User: Which surface of the target does this nanobody cover? The target is a cytochrome c domain-containing protein from Pseudoxanthomonas winnipegensis.

Target sequence: MVSDRAGVRASAMAPPPSGGGVGAQTPSSSSRSARHRMPGVLAFLLLASPAVGASGQAADTVPFTAQQSAQGARVYAQHCAACHGQQLEGFSGPVLAGPAFYGRDMGVPLHATFQYMARDMPVGRPGSLRREDYAALMALILEKNGYPAGDVTLDYDTALHADAPLYFHRP

Starting nanobody: DVQLQASGGGSVQAGGSLRLSCVASQNLSSIIMRGWYRQVPGSQRERVALIMGTITDYAGSVEGRFTISRDNAKNSIYLQMNNLKPEDSAVYYCRAVYNGLYWGQGTQVTVSS

Computed backbone of the complex, before any changes:
Amino acid sequence: MVSDRAGVRASAMAPPPSGGGVGAQTPSSSSRSARHRMPGVLAFLLLASPAVGASGQAADTVPFTAQQSAQGARVYAQHCAACHGQQLEGFSGPVLAGPAFYGRDMGVPLHATFQYMARDMPVGRPGSLRREDYAALMALILEKNGYPAGDVTLDYDTALHADAPLYFHRP
Amino acid sequence: DVQLQASGGGSVQAGGSLRLSCVASQNLSSIIMRGWYRQVPGSQRERVALIMGTITDYAGSVEGRFTISRDNAKNSIYLQMNNLKPEDSAVYYCRAVYNGLYWGQGTQVTVSS
Repeated sequence: MVSDRAGVRASAMAPPPSGGGVGAQTPSSSSRSARHRMPGVLAFLLLASPAVGASGQAADTVPFTAQQSAQGARVYAQHCAACHGQQLEGFSGPVLAGPAFYGRDMGVPLHATFQYMARDMPVGRPGSLRREDYAALMALILEKNGYPAGDVTLDYDTALHADAPLYFHRP
Repeated sequence: DVQLQASGGGSVQAGGSLRLSCVASQNLSSIIMRGWYRQVPGSQRERVALIMGTITDYAGSVEGRFTISRDNAKNSIYLQMNNLKPEDSAVYYCRAVYNGLYWGQGTQVTVSS
């Protein structure tokens, strides 16, 4: 059974240019230019510009805990590492984390990968692990791909239906 | 270096069908065929269909009309496109994973009213 390997080296898709039009009003009143001397309008617009790097991050959040990821690491070592590498780097099976894993542009929903893992993995004994172990394995994959851990456990049924994209977060 | 070749595009009237094929230039077991994407000029590439083991996933705009399949012996994936609409006109690309993520050469699909 083989999981996908994602890398970023081949994709060169550029987003459309941002519409950055800025409207400025010019009061036509005489030399009273006090309204015209409002550099704060430009400062407000400049302060709004730094939000470019924040796009899409809230939609990508997936609940899981660091304890859950640690459980996933133990399960992974016992059942997955022989094929997928000790560091999720791939070996006879594909990469599960890092720059060669999914890119965001691939649009892979988490539930698709989770359903595949839960149904078809481990190879030779598909579907044989406990439900909480599959959820813990997904938590490990999330953590190793740069998703932040939190205080809410990722449960099996949530993972089966999660639409959040699954991809490597570049540091 | 791995090359992917998508083929089977062409012109068809609305309501028609096409079948796309994608093969890798090397038949290595480590090359994992993953899915189909499409791009209209001026837009980002969008996911059309994914295949992972026995799991398939489709964009909502094509669900029920398109079917992805895989032939592991030929290391190939296919996209059967039925009931085509003008908005399906695009360059279609296949994608695989091998030591990174690779795009195939695109094949043009044009659906006329």

Model: The modelled site spans a helical stretch of the target, the loops around it and part of the N-terminal region. All structures and outcomes here are computed rather than measured, with each effect reflecting how a structure predictor rates the interface. Residues are numbered sequentially along each chain, without an antibody numbering scheme.

User: What do M52N and T54L do in the binder's CDR2?

Model: The starting design has no reliable placement on the target, so Met52 and Thr54 have no assignable contacts. The variant underperforms it in silico. It cannot be placed reliably either, which leaves the drop unexplained.

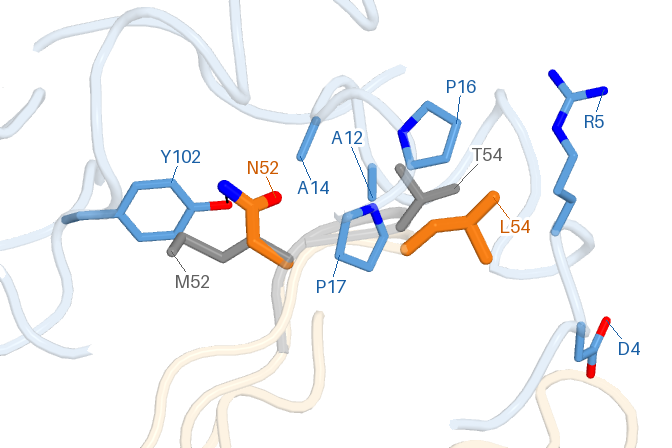
M52N and T54L near target Arg5, Pro16 and Tyr102, with the old binder laid onto the new pose, old side chains in gray, new ones in orange and target residues in blue. Throughout, dashed lines are the polar contacts of just the one model drawn; the description keeps to bonds found in a majority of the models.

User: How about I32S in CDR1 with M52L?

Model: Neither Ile32 nor Met52 has a defined partner beforehand. Predicted binding is essentially unchanged, so the starting design stays. Leu52 now rests against target Ala112, while Ser32 finds no lasting contact.

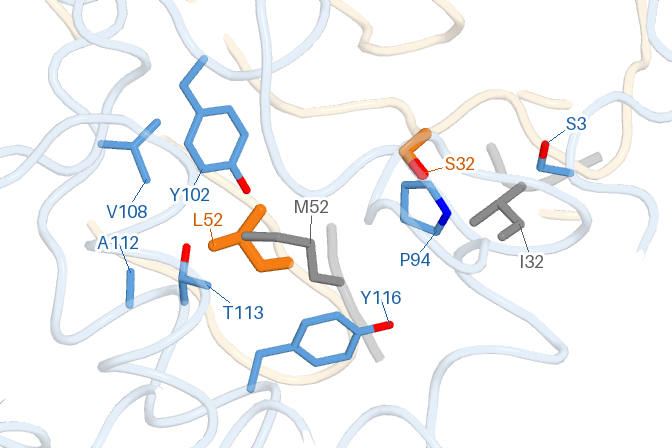
M52L and I32S, with target Pro94, Tyr102, Ala112 and Tyr116.

User: And if M52L is paired with Y98F in CDR3?

Model: Met52 and Tyr98 likewise start without defined contacts. This variant outperforms the start by a wide margin in silico and becomes the best design so far. Leu52 packs against target Tyr116, and Phe98 grazes target Val95. Since the previous variant also has Leu52, the difference may come from keeping Ile32, adding Phe98 or both.

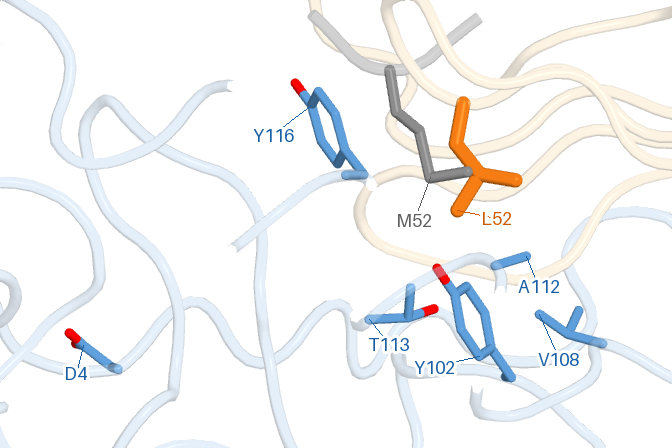
M52L, with target Tyr102, Ala112, Thr113 and Tyr116.

User: With those two carried forward, what does L52T do?

Model: It replaces the leucine lying against target Tyr116. Predicted binding is sharply reduced, and Leu52 stays. With threonine, the binder no longer settles into a dependable pose. Methionine and asparagine also give none in the designs that carry them, suggesting that this spot suits leucine's particular shape as well as its nonpolar character.

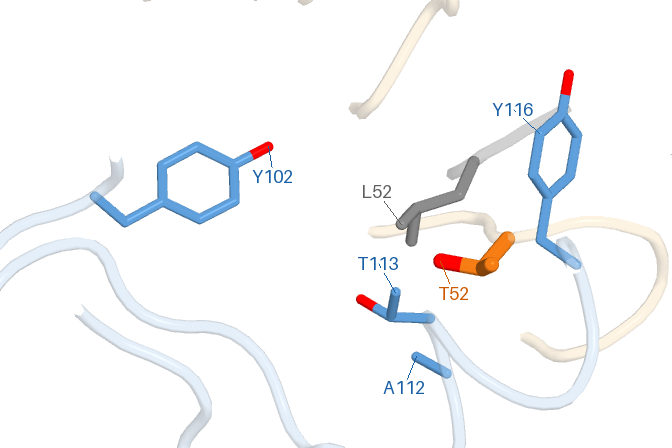
L52T, with target Tyr102, Ala112, Thr113 and Tyr116.

User: What happens with I55V and L101F?

Model: Binder Ile55 sits against target Gln115 and Tyr116, and Leu101 in CDR3 against target Met106. The variant is superior by the score, so both mutations are kept. In a shifted pose, Val55 retains both partners and adds target Arg119, while Phe101 stays on Met106. An aromatic ring may suit methionine, or the smaller valine may let CDR2 settle closer, but their effects cannot be separated.

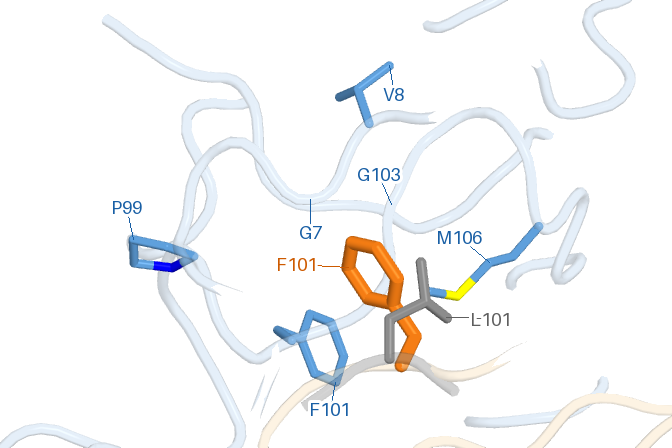
L101F, with target Pro99, Gly103 and Met106 and the old binder laid onto the new pose.

User: What about R95S, at the base of CDR3?

Model: Binder Arg95 forms a salt bridge with target Asp105 and leans on target Met106. Predicted binding is improved, making this the best design so far. Ser95 only brushes Met106, but the pose shifts and binder framework Trp103 now packs against that methionine. Removing the long arginine probably makes room for nonpolar packing that is worth more than the salt bridge.

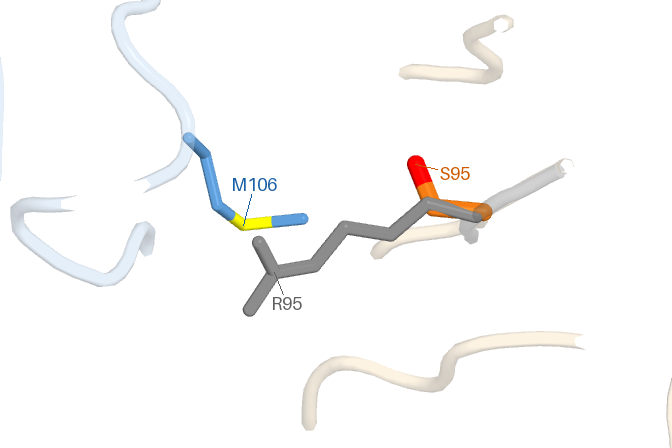
R95S beside target Met106, with the old binder laid onto the new pose.

User: How do L50F and G53L fare?

Model: In CDR2, Leu50 lies against target Val108, and Gly53 skims target Tyr116 and Asp120. The pair is far inferior by the score and is dropped. No trustworthy pose remains. Both mutations add bulk, so crowding is plausible, though either could be responsible.

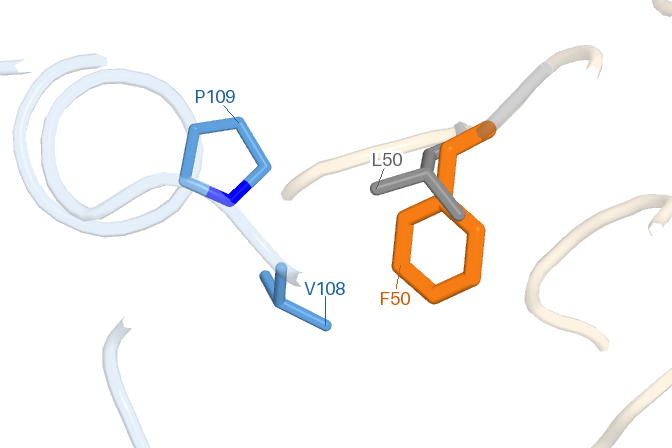
L50F beside target Val108 and Pro109, with the variant laid onto the earlier design's pose.

User: What comes of V55P with D57Y?

Model: Binder Val55 contacts target Gln115, Tyr116 and Arg119, while Asp57 hydrogen-bonds to target His111. This variant underperforms heavily in silico and is set aside. The binder adopts a different pose, with Pro55 lacking a stable partner and Tyr57 just reaching target Val2. Proline may distort the CDR2 backbone, and tyrosine may be too large to reproduce aspartate's hydrogen bond.

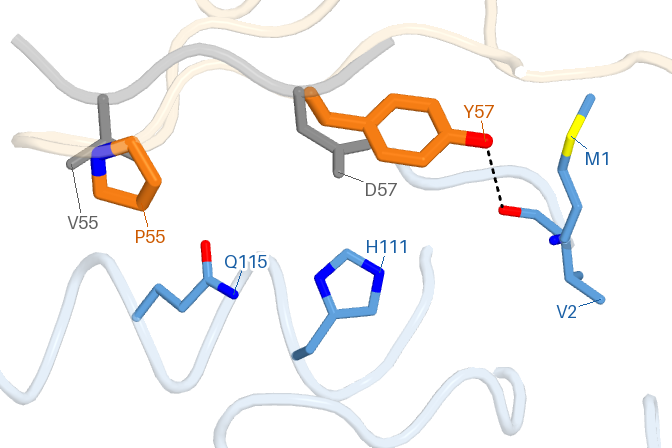
D57Y and V55P, with target Val2, His111 and Gln115 and the old binder laid onto the new pose.

User: And two glutamates, S29E and N99E?

Model: Ser29 in CDR1 has no consistent partner, and Asn99 in CDR3 lightly touches target Val95 and Ala100. Predicted binding is greatly reduced, so neither is kept. Glu29 remains unengaged, and Glu99 meets target Val8. As the pose shifts, binder Ser30 loses its hydrogen bond to the backbone of target Ser92, and binder Ile32 and Val97 leave target Tyr102. The added charge may favor a placement that sacrifices this packing.

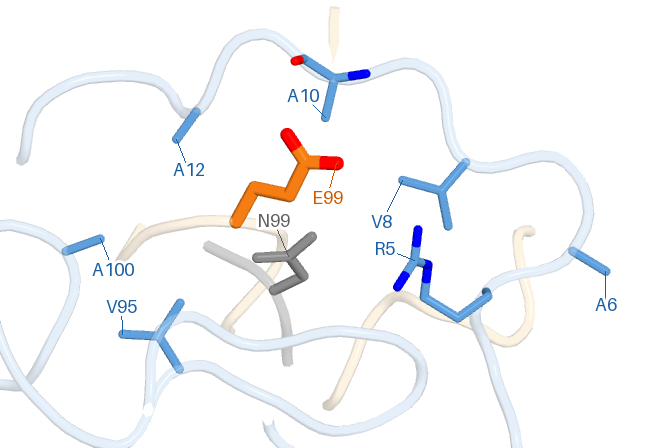
N99E, with target Arg5, Val8, Val95 and Ala100.

User: What does G100N do by itself?

Model: Gly100 in CDR3 makes a backbone-to-backbone hydrogen bond with target Ala100. By the score the variant is far inferior, and glycine stays. Asn100 holds no steady contact, and the shifted binder loses the Ser30 bond, along with the packing of Ile32 on target Tyr102 and Leu52 on target Thr113. Glycine probably permits a backbone turn or close approach that a side chain hinders.

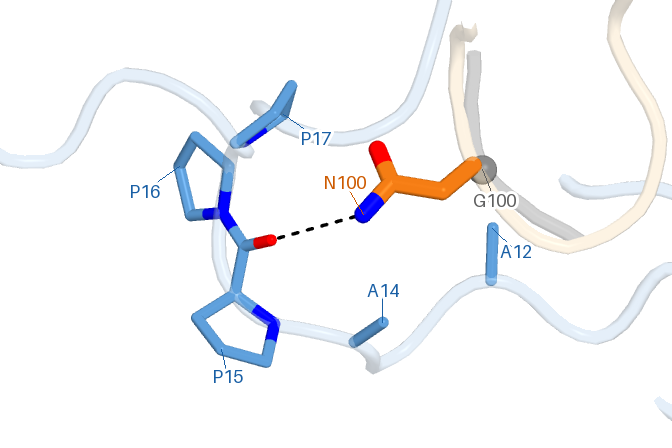
G100N, with target Ala14, Pro15, Pro16 and Pro17 and the old binder laid onto the new pose.

User: What about I32V together with F101L?

Model: Binder Ile32 nestles among target Pro94, Tyr102 and Tyr116, and binder Phe101 rests on target Met106. The variant underperforms in silico and is not retained. Val32 keeps Pro94 and Tyr116 but misses Tyr102, while Leu101 still meets Met106. In the shifted pose, binder Met33 gains target Tyr102 and Phe98 gains target Ser92 and Gly93, but the binder's Ser30 and Gly100 hydrogen bonds and its Trp103 contact with Met106 disappear. One or both smaller side chains may fill the interface less well.

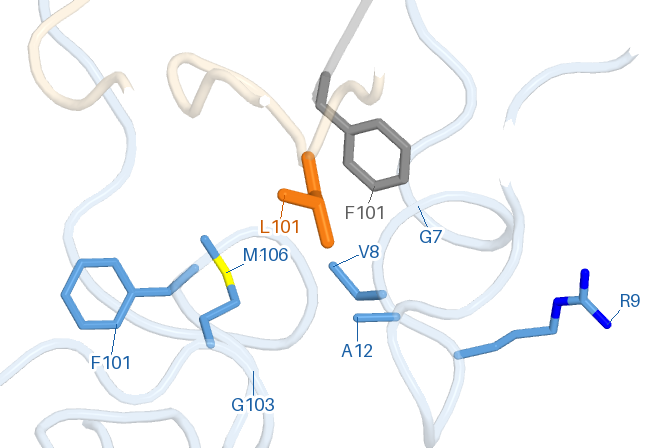
F101L, with target Val8, Gly103 and Met106.

User: How does the binder respond to I31V and T54W?

Model: Both sit at the fringe, with Ile31 in CDR1 grazing target Tyr116 and Thr54 in CDR2 grazing target Arg119 and Asp120. Predicted binding is much reduced, and the pair is discarded. Val31 has no lasting contact, Trp54 only brushes target Ser11 and Asp120, and a shift breaks the binder's Ser30 bond. Tryptophan may add bulk without finding a pocket, although I31V could contribute.

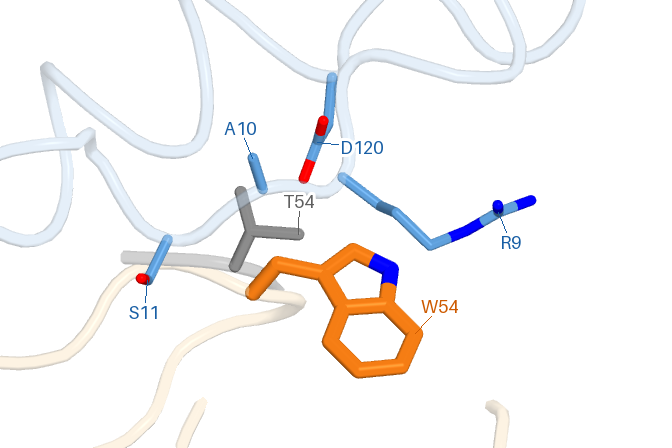
T54W, with target Ser11 and Asp120 and the old binder laid onto the new pose.

User: And M33L in CDR1?

Model: Binder Met33 packs against target Met106. Leucine is inferior by the score, so methionine stays. Leu33 contacts target Tyr102 and Val108 instead, and the pose moves, parting binder Arg47 from target Pro109 and binder Trp103 from Met106. Methionine's flexible, unbranched chain probably fits here in a way that branched leucine cannot.

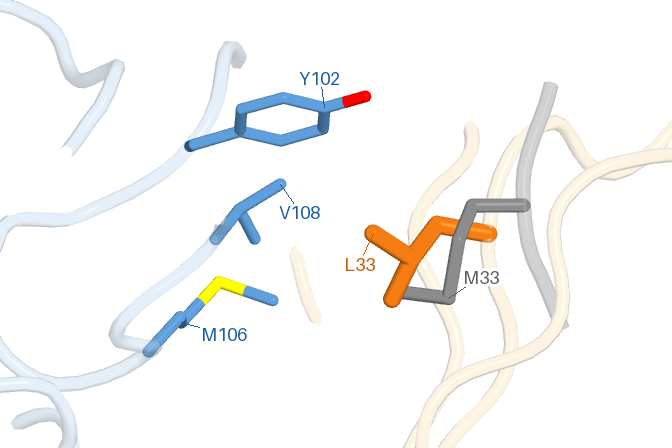
M33L, with target Tyr102, Met106 and Val108.

User: What is the effect of L28V?

Model: Leu28 in CDR1 has no regular contact with the target. Predicted binding is reduced, and leucine is retained. Val28 has no partner either, yet the pose shifts. Binder Asp57 and Phe101 pick up target Ala112 and Tyr102 respectively, while binder Leu52 and Ile32 lose those same partners and the Ser30 bond breaks. The effect seems indirect, perhaps because Leu28 supports the shape of CDR1.

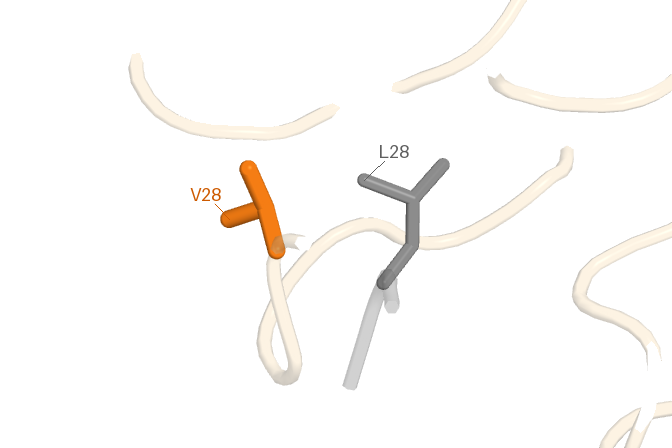
L28V, with the old binder laid onto the new pose and no target residue close enough to draw.

User: What about F101Y and Y102P in CDR3?

Model: Binder Phe101 lies on target Met106, while the binder's own Tyr102 has no steady partner. Predicted binding is about unchanged, so the best design so far stands. The pose is different, with Tyr101 just touching target Pro17 and Pro102 unengaged. These contacts do not explain the similar result.

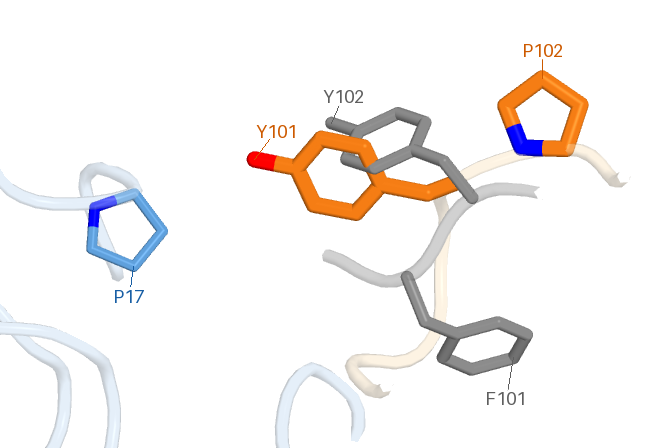
F101Y and Y102P, with target Pro17 and the old binder laid onto the new pose.

User: How do S95D and G100K turn out?

Model: Binder Ser95 lightly touches target Met106, and Gly100 has its backbone bond to target Ala100. In silico the variant underperforms badly, and it is not carried forward. Asp95 presses on Met106, while Lys100 merely skims target Val95 and Ala100. A shift brings binder Arg34 and Phe101 onto target Tyr102 in place of Ile32. Binder Arg47 also loses its bond to the backbone of target Gly107, and Leu52 leaves target Thr113. Losing glycine may be enough to explain this, though a charge beside methionine could add a cost.

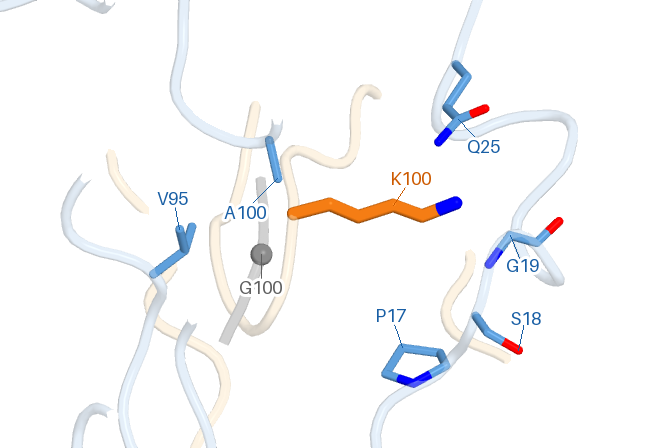
G100K, with target Pro17, Val95 and Ala100 and the old binder laid onto the new pose.

User: And G100K with Y102M?

Model: Of these binder residues, only Gly100 steadily engages the target, through Ala100. Predicted binding is strongly reduced, so both mutations are dropped. Neither new residue finds a stable partner, the pose shifts, the binder's Ser30 bond is lost, and its Ile32 and Val97 come off target Tyr102. This fits a need for glycine at position 100, although Y102M is not tested alone.

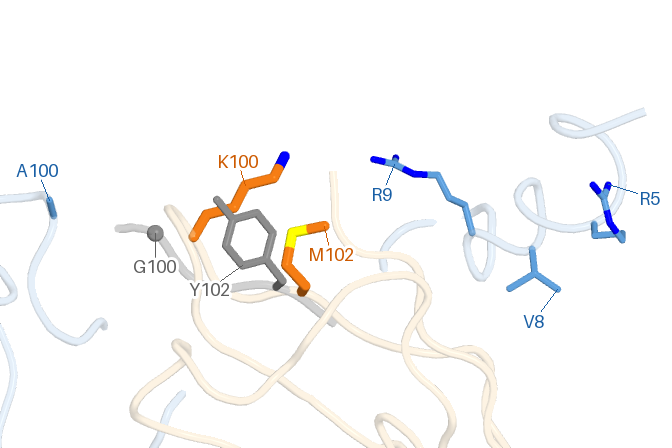
G100K and Y102M, with target Arg5, Val8, Arg9 and Ala100.

User: What do L50M and F101M do?

Model: Binder Leu50 rests on target Val108, and binder Phe101 on target Met106. The variant is far inferior by the score and is not kept. Both methionines retain those partners, and Met50 adds target Pro109. However, the shifted binder loses Arg47's packing on Pro109 and Gly100's bond to target Ala100. The more flexible side chains may hold the binder less precisely, with neither singled out.

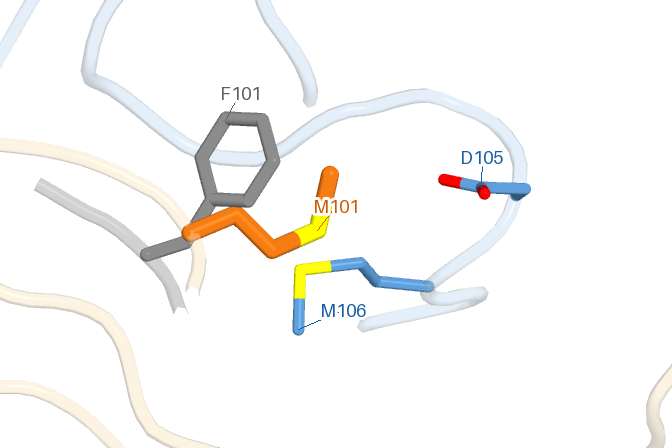
F101M beside target Asp105 and Met106, with the old binder laid onto the new pose.

User: Which design is best overall?

Model: The one carrying M52L, I55V, R95S, Y98F and L101F. It far outperforms the start in silico, and its interface is predicted with confidence.

Final sequence: DVQLQASGGGSVQAGGSLRLSCVASQNLSSIIMRGWYRQVPGSQRERVALILGTVTDYAGSVEGRFTISRDNAKNSIYLQMNNLKPEDSAVYYCSAVFNGFYWGQGTQVTVSS

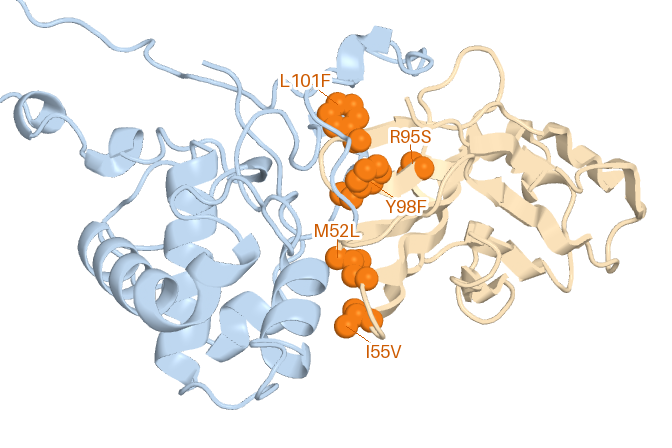
The whole final complex, with the target pale blue, the binder pale orange and side chains that differ from the start as orange spheres.

User: So what does this target want from a binder?

Model: The predictions favor close, largely nonpolar packing. Target Met106 is surrounded by binder Met33, Tyr37, Val97, Phe101 and Trp103. There, methionine is preferred to leucine at 33 and a small serine to arginine at 95, while the case for phenylalanine at 101 rests on paired mutations. Branched aliphatic side chains cover the neighboring surface: Ile32 on target Pro94, Tyr102 and Tyr116, Leu50 on target Val108, Leu52 on target Ala112, Thr113 and Tyr116, and Val55 on target Gln115, Tyr116 and Arg119.

Hydrogen bonds appear to position this packing. Binder Ser30, Tyr37, Arg47 and Gly100 bond to the target backbone at Ser92, Met106, Gly107 and Ala100 respectively, and binder Asp57 bonds to target His111.

In the binder, the predictions argue most clearly against replacing Gly100 or putting a small polar residue at 52, and also against shortening Leu28. Paired mutations suggest avoiding extra bulk or proline in CDR2 and added acidic residues in CDR1 and CDR3. Overall, they favor side chains that preserve the fit of the whole interface over those that gain one contact while displacing others.